Student: The target is a bacterial cobaltochelatase: MPFTIISPTPGPTTKELILELILTHPEGITVKSLSDRLNRPVSMINYCLKDLKNSNFIQAKLNPDHKQLIYYPVSSFTGIQYHSSIPLGK

The starting antibody Fv, numbered sequentially along each chain, is: VH: EVQLVQSGAEVKKPGASVKVSCKASGYTYTMLIMHWVRQAPGQGLEWIGGIVRSSQVTFYRRKFQGRVTMTADTSTSTVYMELSSLRSEDTAVYYCARFDLDRGSLDYWGQGTLVTVSS VL: DVQVTQSPSSLSASVGDRVTITCRSSESVLGGNGKNYLSWYLHKPGKAPQLLIYEASNRASGVPDRFSGSGSGTDFTLTISSLQPEDFATYYCQQRQPLSTTFGQGTKVEIK

Here is the predicted structure of the unmutated complex.
Amino acid sequence: MPFTIISPTPGPTTKELILELILTHPEGITVKSLSDRLNRPVSMINYCLKDLKNSNFIQAKLNPDHKQLIYYPVSSFTGIQYHSSIPLGK
Amino acid sequence: EVQLVQSGAEVKKPGASVKVSCKASGYTYTMLIMHWVRQAPGQGLEWIGGIVRSSQVTFYRRKFQGRVTMTADTSTSTVYMELSSLRSEDTAVYYCARFDLDRGSLDYWGQGTLVTVSS
Amino acid sequence: DVQVTQSPSSLSASVGDRVTITCRSSESVLGGNGKNYLSWYLHKPGKAPQLLIYEASNRASGVPDRFSGSGSGTDFTLTISSLQPEDFATYYCQQRQPLSTTFGQGTKVEIK
């Protein structure tokens, strides 16, 4: 059988892509949506979200209707305007 | 190796605008977030704002809100900072720098662009 | 805005001296992951700033062992254990609030 070498993929990290999506979705975004949009396992998404949350970039709020966490940028961004001229996903 | 190369020095009159470019060369995929920092003569480093290159999400220090516009051209690996309604107090060396998301630091810097505003 | 204050504003020292510069942030830079998001930079006239220390105490690649950082929360220190002629520069601390950045006013280190 042929020998396969796995090389690092160049480009933004999964954590960077997650932060971009959260910054462009001020209405909030779920783990499932992040997993589906990025084509990444939920376990990887959750790892990155934990790191971003512990780094104070994002916050989580529980949606009581569905008992699921919704992720937002932290409110300390209120003194900084976020403008997206080209939203992710277009 | 990664390098950030900025456009050349500019001389402007009060009320004009200036647009400074910052081109990344080498392997740049980890340079998603770019910041702009300036230093006026006899002063310290002053953060202006930043841009997420791929999404073009921008964030500006309140002092510069309404006068600064940052854009990115991903096809040329270049970011731009435009400052309008220039005053003599805007005379400074303007730097671009890569913001390291994990460390919270600015680890790669451009060489700087002197902008002189004089009547 | 978060304010960051350095002390002293300037100092004169001889080669071989131990130099200490302090940095105080008006808000804690401690993240939920236990990291202090405070960095130190060296800046010489005509050159770009150079990262020395990140996360309060970690030396950036290629930075000599004589540079060390310490502190937690709001109070931080940069120490140069034995000042060298090439260490004549202005030093800045920098804190991070998510994506925004605040620099201290700088400390100019002059060689006697």

Tutor: All the structures and binding effects we discuss are computed predictions, not measurements.

Student: In the first trial, how should H:L32Y + H:L101F rank against the starting design?

Tutor: Below it in predicted binding, so the start remains the working design. In CDR-H1, H:L32 rests against target P12 and E16, whereas tyrosine finds no lasting contact. In CDR-H3, H:F101 keeps the leucine's contacts with target K15, L19 and F57 but trades E16 for L52. Either ring may fit poorly, and this pair cannot tell us which.

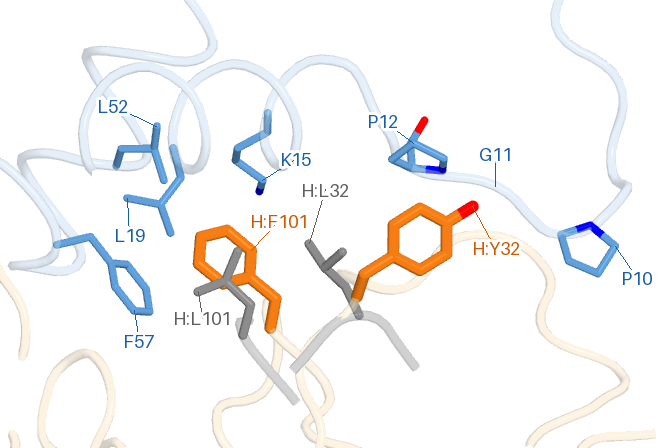
H:L32Y + H:L101F near target P12, K15, L19, L52 and F57, with old side chains gray, new ones orange and target residues blue. Throughout, dashed lines are the polar contacts of just the one model drawn; the text goes by what most predictions agree on, which may be fewer bonds.

Student: Weaker or stronger with H:I33F?

Tutor: Stronger, by prediction, and it joins the working design. H:I33 in CDR-H1 has no steady contact with the target, while phenylalanine lies against target E16 and L19. The longer, flat side chain probably reaches nonpolar surface that isoleucine cannot, including the carbon stem of the glutamate.

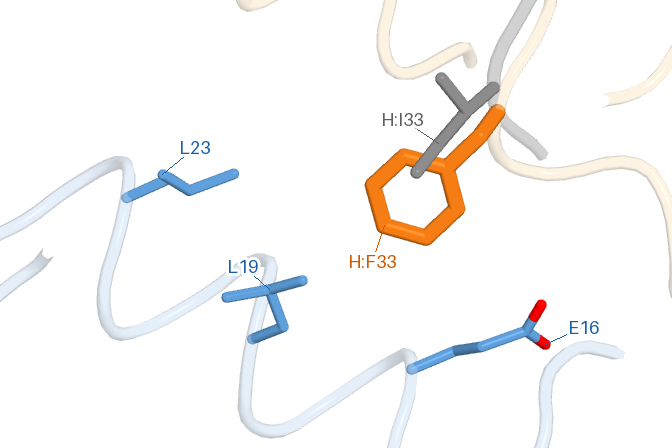
H:I33F with target E16, L19 and L23.

Student: What would you expect H:S54N to do to binding, if anything?

Tutor: Probably strengthen it, so it is carried forward. In CDR-H2, H:S54 hydrogen-bonds to target E20, which the asparagine only grazes. Elsewhere, contacts form with target P10, N56 and I80, while L:N33 lets go of target N54. The local contacts do not explain the gain.

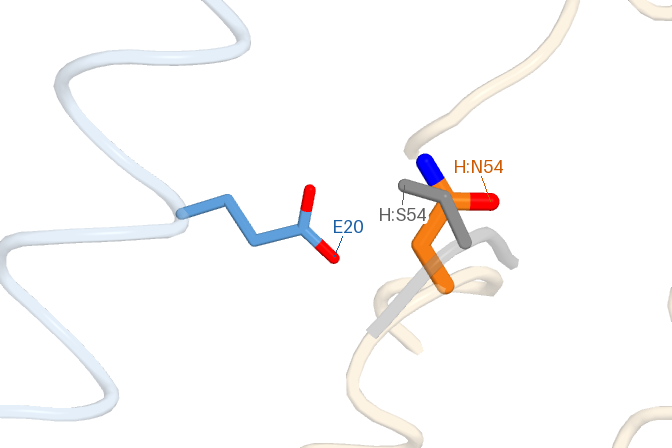
H:S54N beside target E20.

Student: Where does H:L32N rank against the working design?

Tutor: Far below it in the predictions. The leucine touches target P12, E16 and E20. Asparagine offers only a hydrogen bond to E20, and H:S55 loses its own bonds to that residue. This suggests that nonpolar coverage here is worth more than a new polar link.

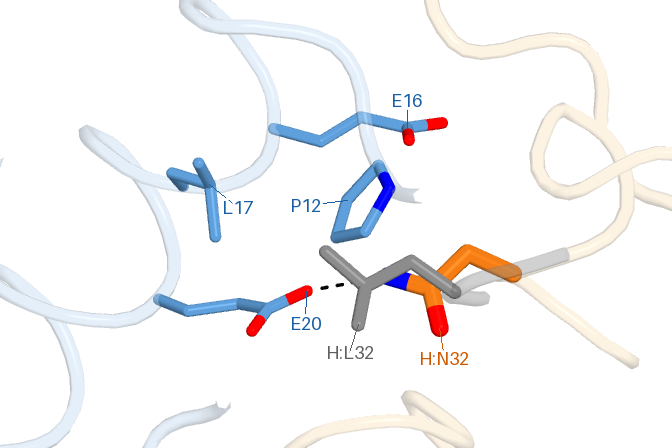
H:L32N with target P12, E16, L17 and E20.

Student: Is the binder weaker or stronger with L:R96W?

Tutor: Much weaker, as modelled, so arginine stays. L:R96 in CDR-L3 hydrogen-bonds to the backbone of target S55 and leans on target F57. Tryptophan keeps the F57 contact without the bond, while H:F99 parts from target F57 and L:L99 from target L23. The rigid ring seems unable to replace arginine's flexible reach and may unsettle its neighbours.

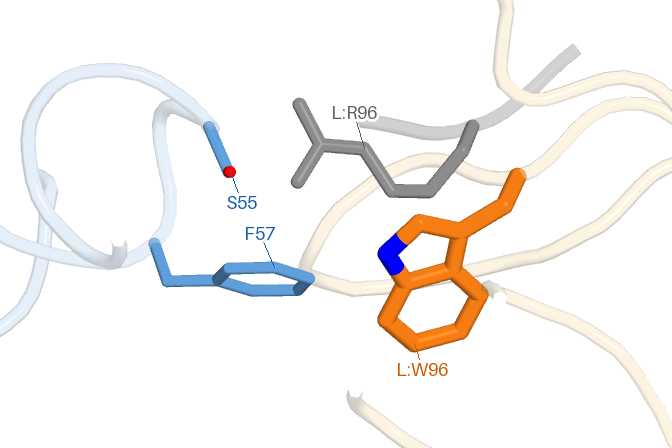
L:R96W with target S55 and F57.

Student: What should I expect from L:N33I + L:L99Y?

Tutor: Stronger predicted binding, and both enter the working design. In CDR-L1, L:N33 hydrogen-bonds to target D51 and S55, whereas isoleucine nestles against Y47, K50 and D51. In CDR-L3, L:L99 touches target L23 and I80, whereas tyrosine covers L19, L23, F57 and F77 and bonds to the backbone of F57.

CDR-H3 also adjusts: H:D102 exchanges its salt bridge with target K15 for a hydrogen bond to T13 and no longer sits near the like charge of D51. Better nonpolar packing is a plausible cause, but neither substitution can take the credit alone.

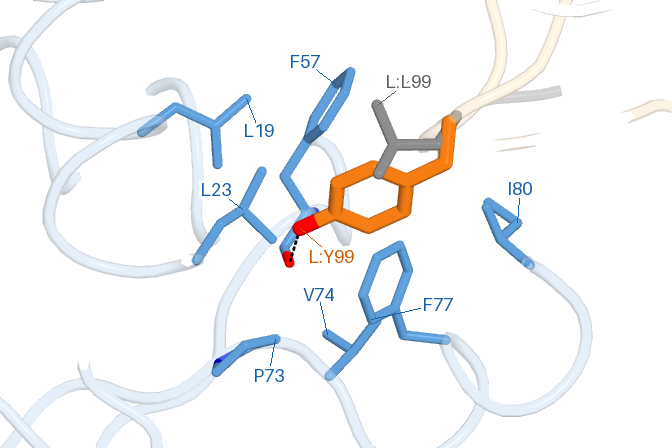
L:L99Y among target L19, L23, F57, F77 and I80.

Student: How does H:F33A + L:I33F compare with the working design?

Tutor: It is predicted to fall far below. No reliable bound arrangement emerges, so I cannot describe new contacts. Alanine removes the ring that meets target E16 and L19, and phenylalanine at L:33 might crowd target Y47, K50 and D51. The earlier gain from H:I33F makes the lost ring a reasonable suspect, though both changes could contribute.

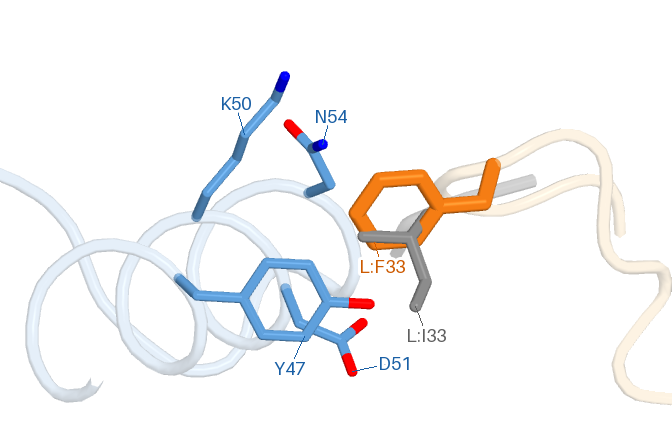
L:I33F with target Y47, K50, D51 and N54.

Student: Does L:G32Y make binding weaker or stronger?

Tutor: Much weaker, according to the prediction. L:G32 in CDR-L1 uses its backbone to hydrogen-bond with target N54 and S55. Tyrosine instead touches target N56, the binder shifts, and CDR-H3 loses its bonds to target T13 and E16. Glycine probably permits a close approach or a backbone shape that a large side chain prevents.

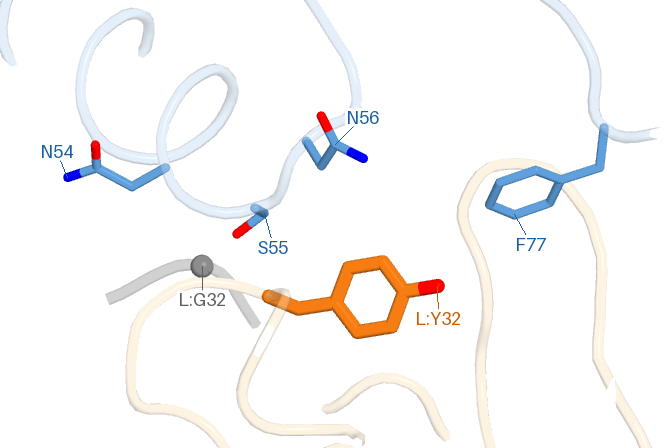
L:G32Y near target N54, S55 and N56, with the old binder overlaid on the new pose.

Student: What effect, if any, would you expect from H:T30E?

Tutor: Probably none, and threonine is kept. Both residues at this CDR-H1 position touch target G11. The added length and charge appear to find no new partner.

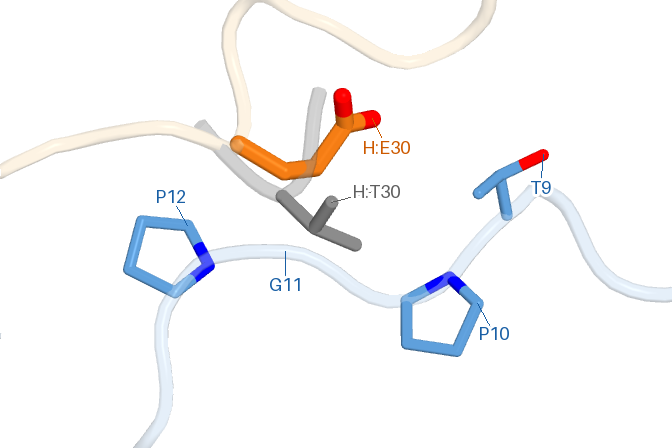
H:T30E alongside target T9, P10, G11 and P12.

Student: How should H:V52A + L:G32P be ranked?

Tutor: Far below the working design in computed binding. Alanine in CDR-H2 still meets target E20, as valine does. Proline touches target N54 and N56 but loses glycine's backbone bonds, and the binder again shifts. Proline restricts the backbone and has no amide hydrogen to donate, which fits a need for glycine here, though H:V52A may share the blame.

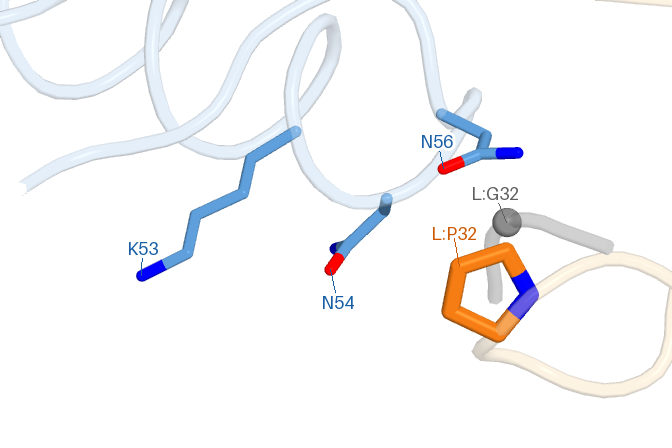
L:G32P near target K53, N54 and N56, with the old binder overlaid on the new pose.

Student: Weaker or stronger with L:Y99E?

Tutor: Neither, as predicted, so tyrosine stays. Its contacts with target L19, L23, F57 and F77 disappear, and glutamate merely brushes S76. Meanwhile H:F59 picks up target F77 and H:L101 picks up target L52, which may compensate.

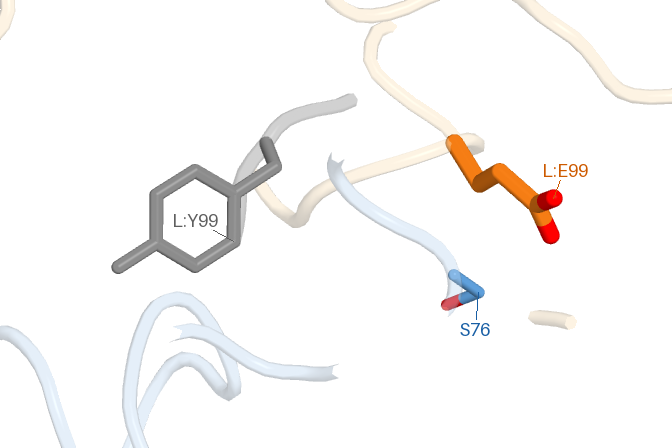
L:Y99E near target S76, with the old binder overlaid on the new pose.

Student: What is L:Y99T expected to do?

Tutor: Probably nothing to binding, and the working design is unchanged. Threonine rests on target S76 in place of tyrosine's broad patch, and H:F59 and H:L101 make the same new contacts as with glutamate. A residue can look central to a modelled interface and still be replaceable.

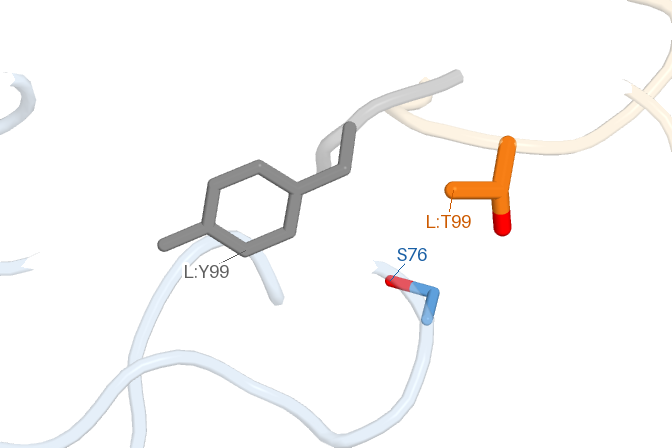
L:Y99T near target S76, with the old binder overlaid on the new pose.

Student: Where would you place H:D102W relative to the working design?

Tutor: Far below it in predicted binding. H:D102 in CDR-H3 hydrogen-bonds to target T13 and sits against T13 and K15. Tryptophan retains only K15, and the light chain loses contacts with target K50 and L19. Removing a negative charge near target E16 might sound helpful, but the small polar side chain apparently matters more.

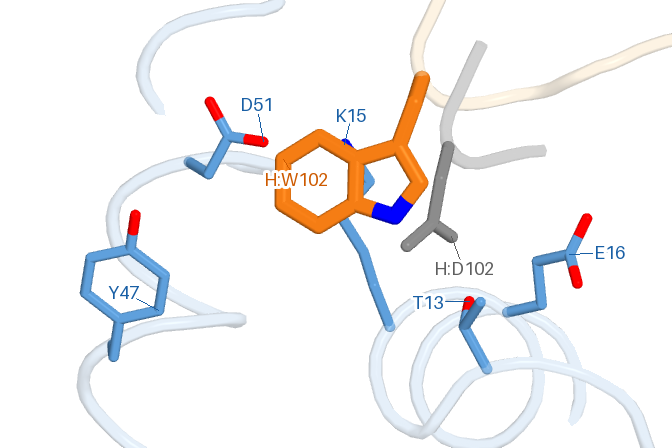
H:D102W with target T13, K15, E16, Y47 and D51.

Student: On the present working design, is L:R96W weaker or stronger?

Tutor: Again much weaker in the prediction. Tryptophan preserves the contact with target F57 but gives up arginine's hydrogen bond to target S55. The same loss in two backgrounds supports the inference that this bond matters.

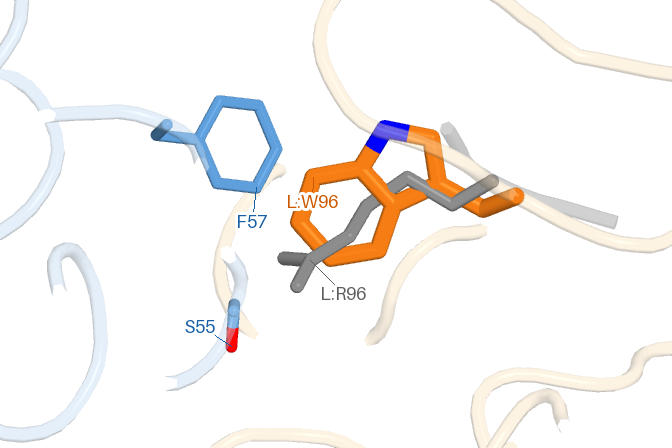
L:R96W beside target S55 and F57.

Student: What would you expect of H:Q56W + L:G31Q?

Tutor: Probably no real change, so neither is adopted. In CDR-H2, H:Q56 touches target I86, while tryptophan lies against H83 and forms a backbone hydrogen bond with it. In CDR-L1, glutamine makes fuller contact with target S55 than glycine does. These additions may be offset by a lost contact with target G11 and lost hydrogen bonds to E20 and D51.

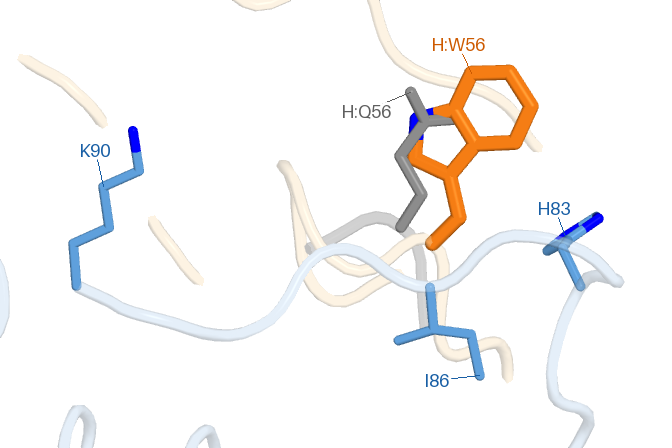
H:Q56W with target H83, I86 and K90.

Student: Which design comes out best overall?

Tutor: The one carrying H:I33F + H:S54N + L:N33I + L:L99Y. It is predicted to bind far better than the start, with a confidently modelled interface: VH: EVQLVQSGAEVKKPGASVKVSCKASGYTYTMLFMHWVRQAPGQGLEWIGGIVRNSQVTFYRRKFQGRVTMTADTSTSTVYMELSSLRSEDTAVYYCARFDLDRGSLDYWGQGTLVTVSS VL: DVQVTQSPSSLSASVGDRVTITCRSSESVLGGIGKNYLSWYLHKPGKAPQLLIYEASNRASGVPDRFSGSGSGTDFTLTISSLQPEDFATYYCQQRQPYSTTFGQGTKVEIK

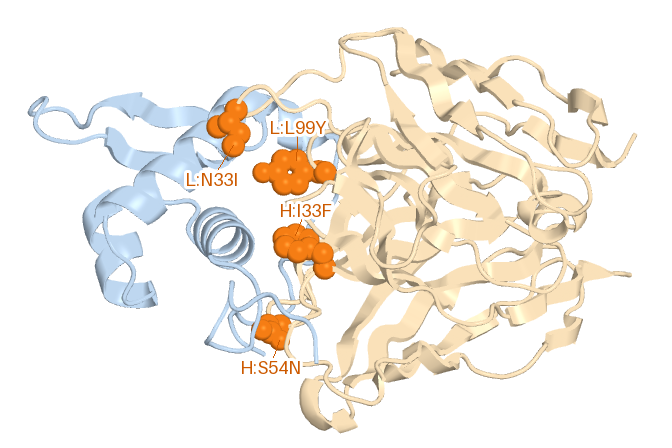
The whole final complex, with the target pale blue, the binder pale orange and side chains that differ from the start as orange spheres.

Student: So what does this target want from a binder?

Tutor: Around target K15, E16, L19 and E20, the predictions favor nonpolar side chains despite the charges, notably leucine at H:32 and phenylalanine at H:33, with H:L101 alongside. Small polar residues complete that patch, with H:D102 bonding to target T13 and H:S55 to E20.

Around target N54, S55 and F57, they favor glycine at L:32 and arginine at L:96, both making hydrogen bonds. Isoleucine at L:33 and tyrosine at L:99 help as a pair, although L:99 also accepts glutamate or threonine. Asparagine is preferred to serine at H:54 for unclear reasons, and H:30, H:56 and L:31 tolerate the changes tried.

The predictions argue against asparagine at H:32, tryptophan at H:102 or L:96, and a bulky or rigid residue at L:32. Added bulk looks most useful where it reaches uncovered surface, and costly where it displaces the hydrogen bonds of H:D102, L:G32 or L:R96.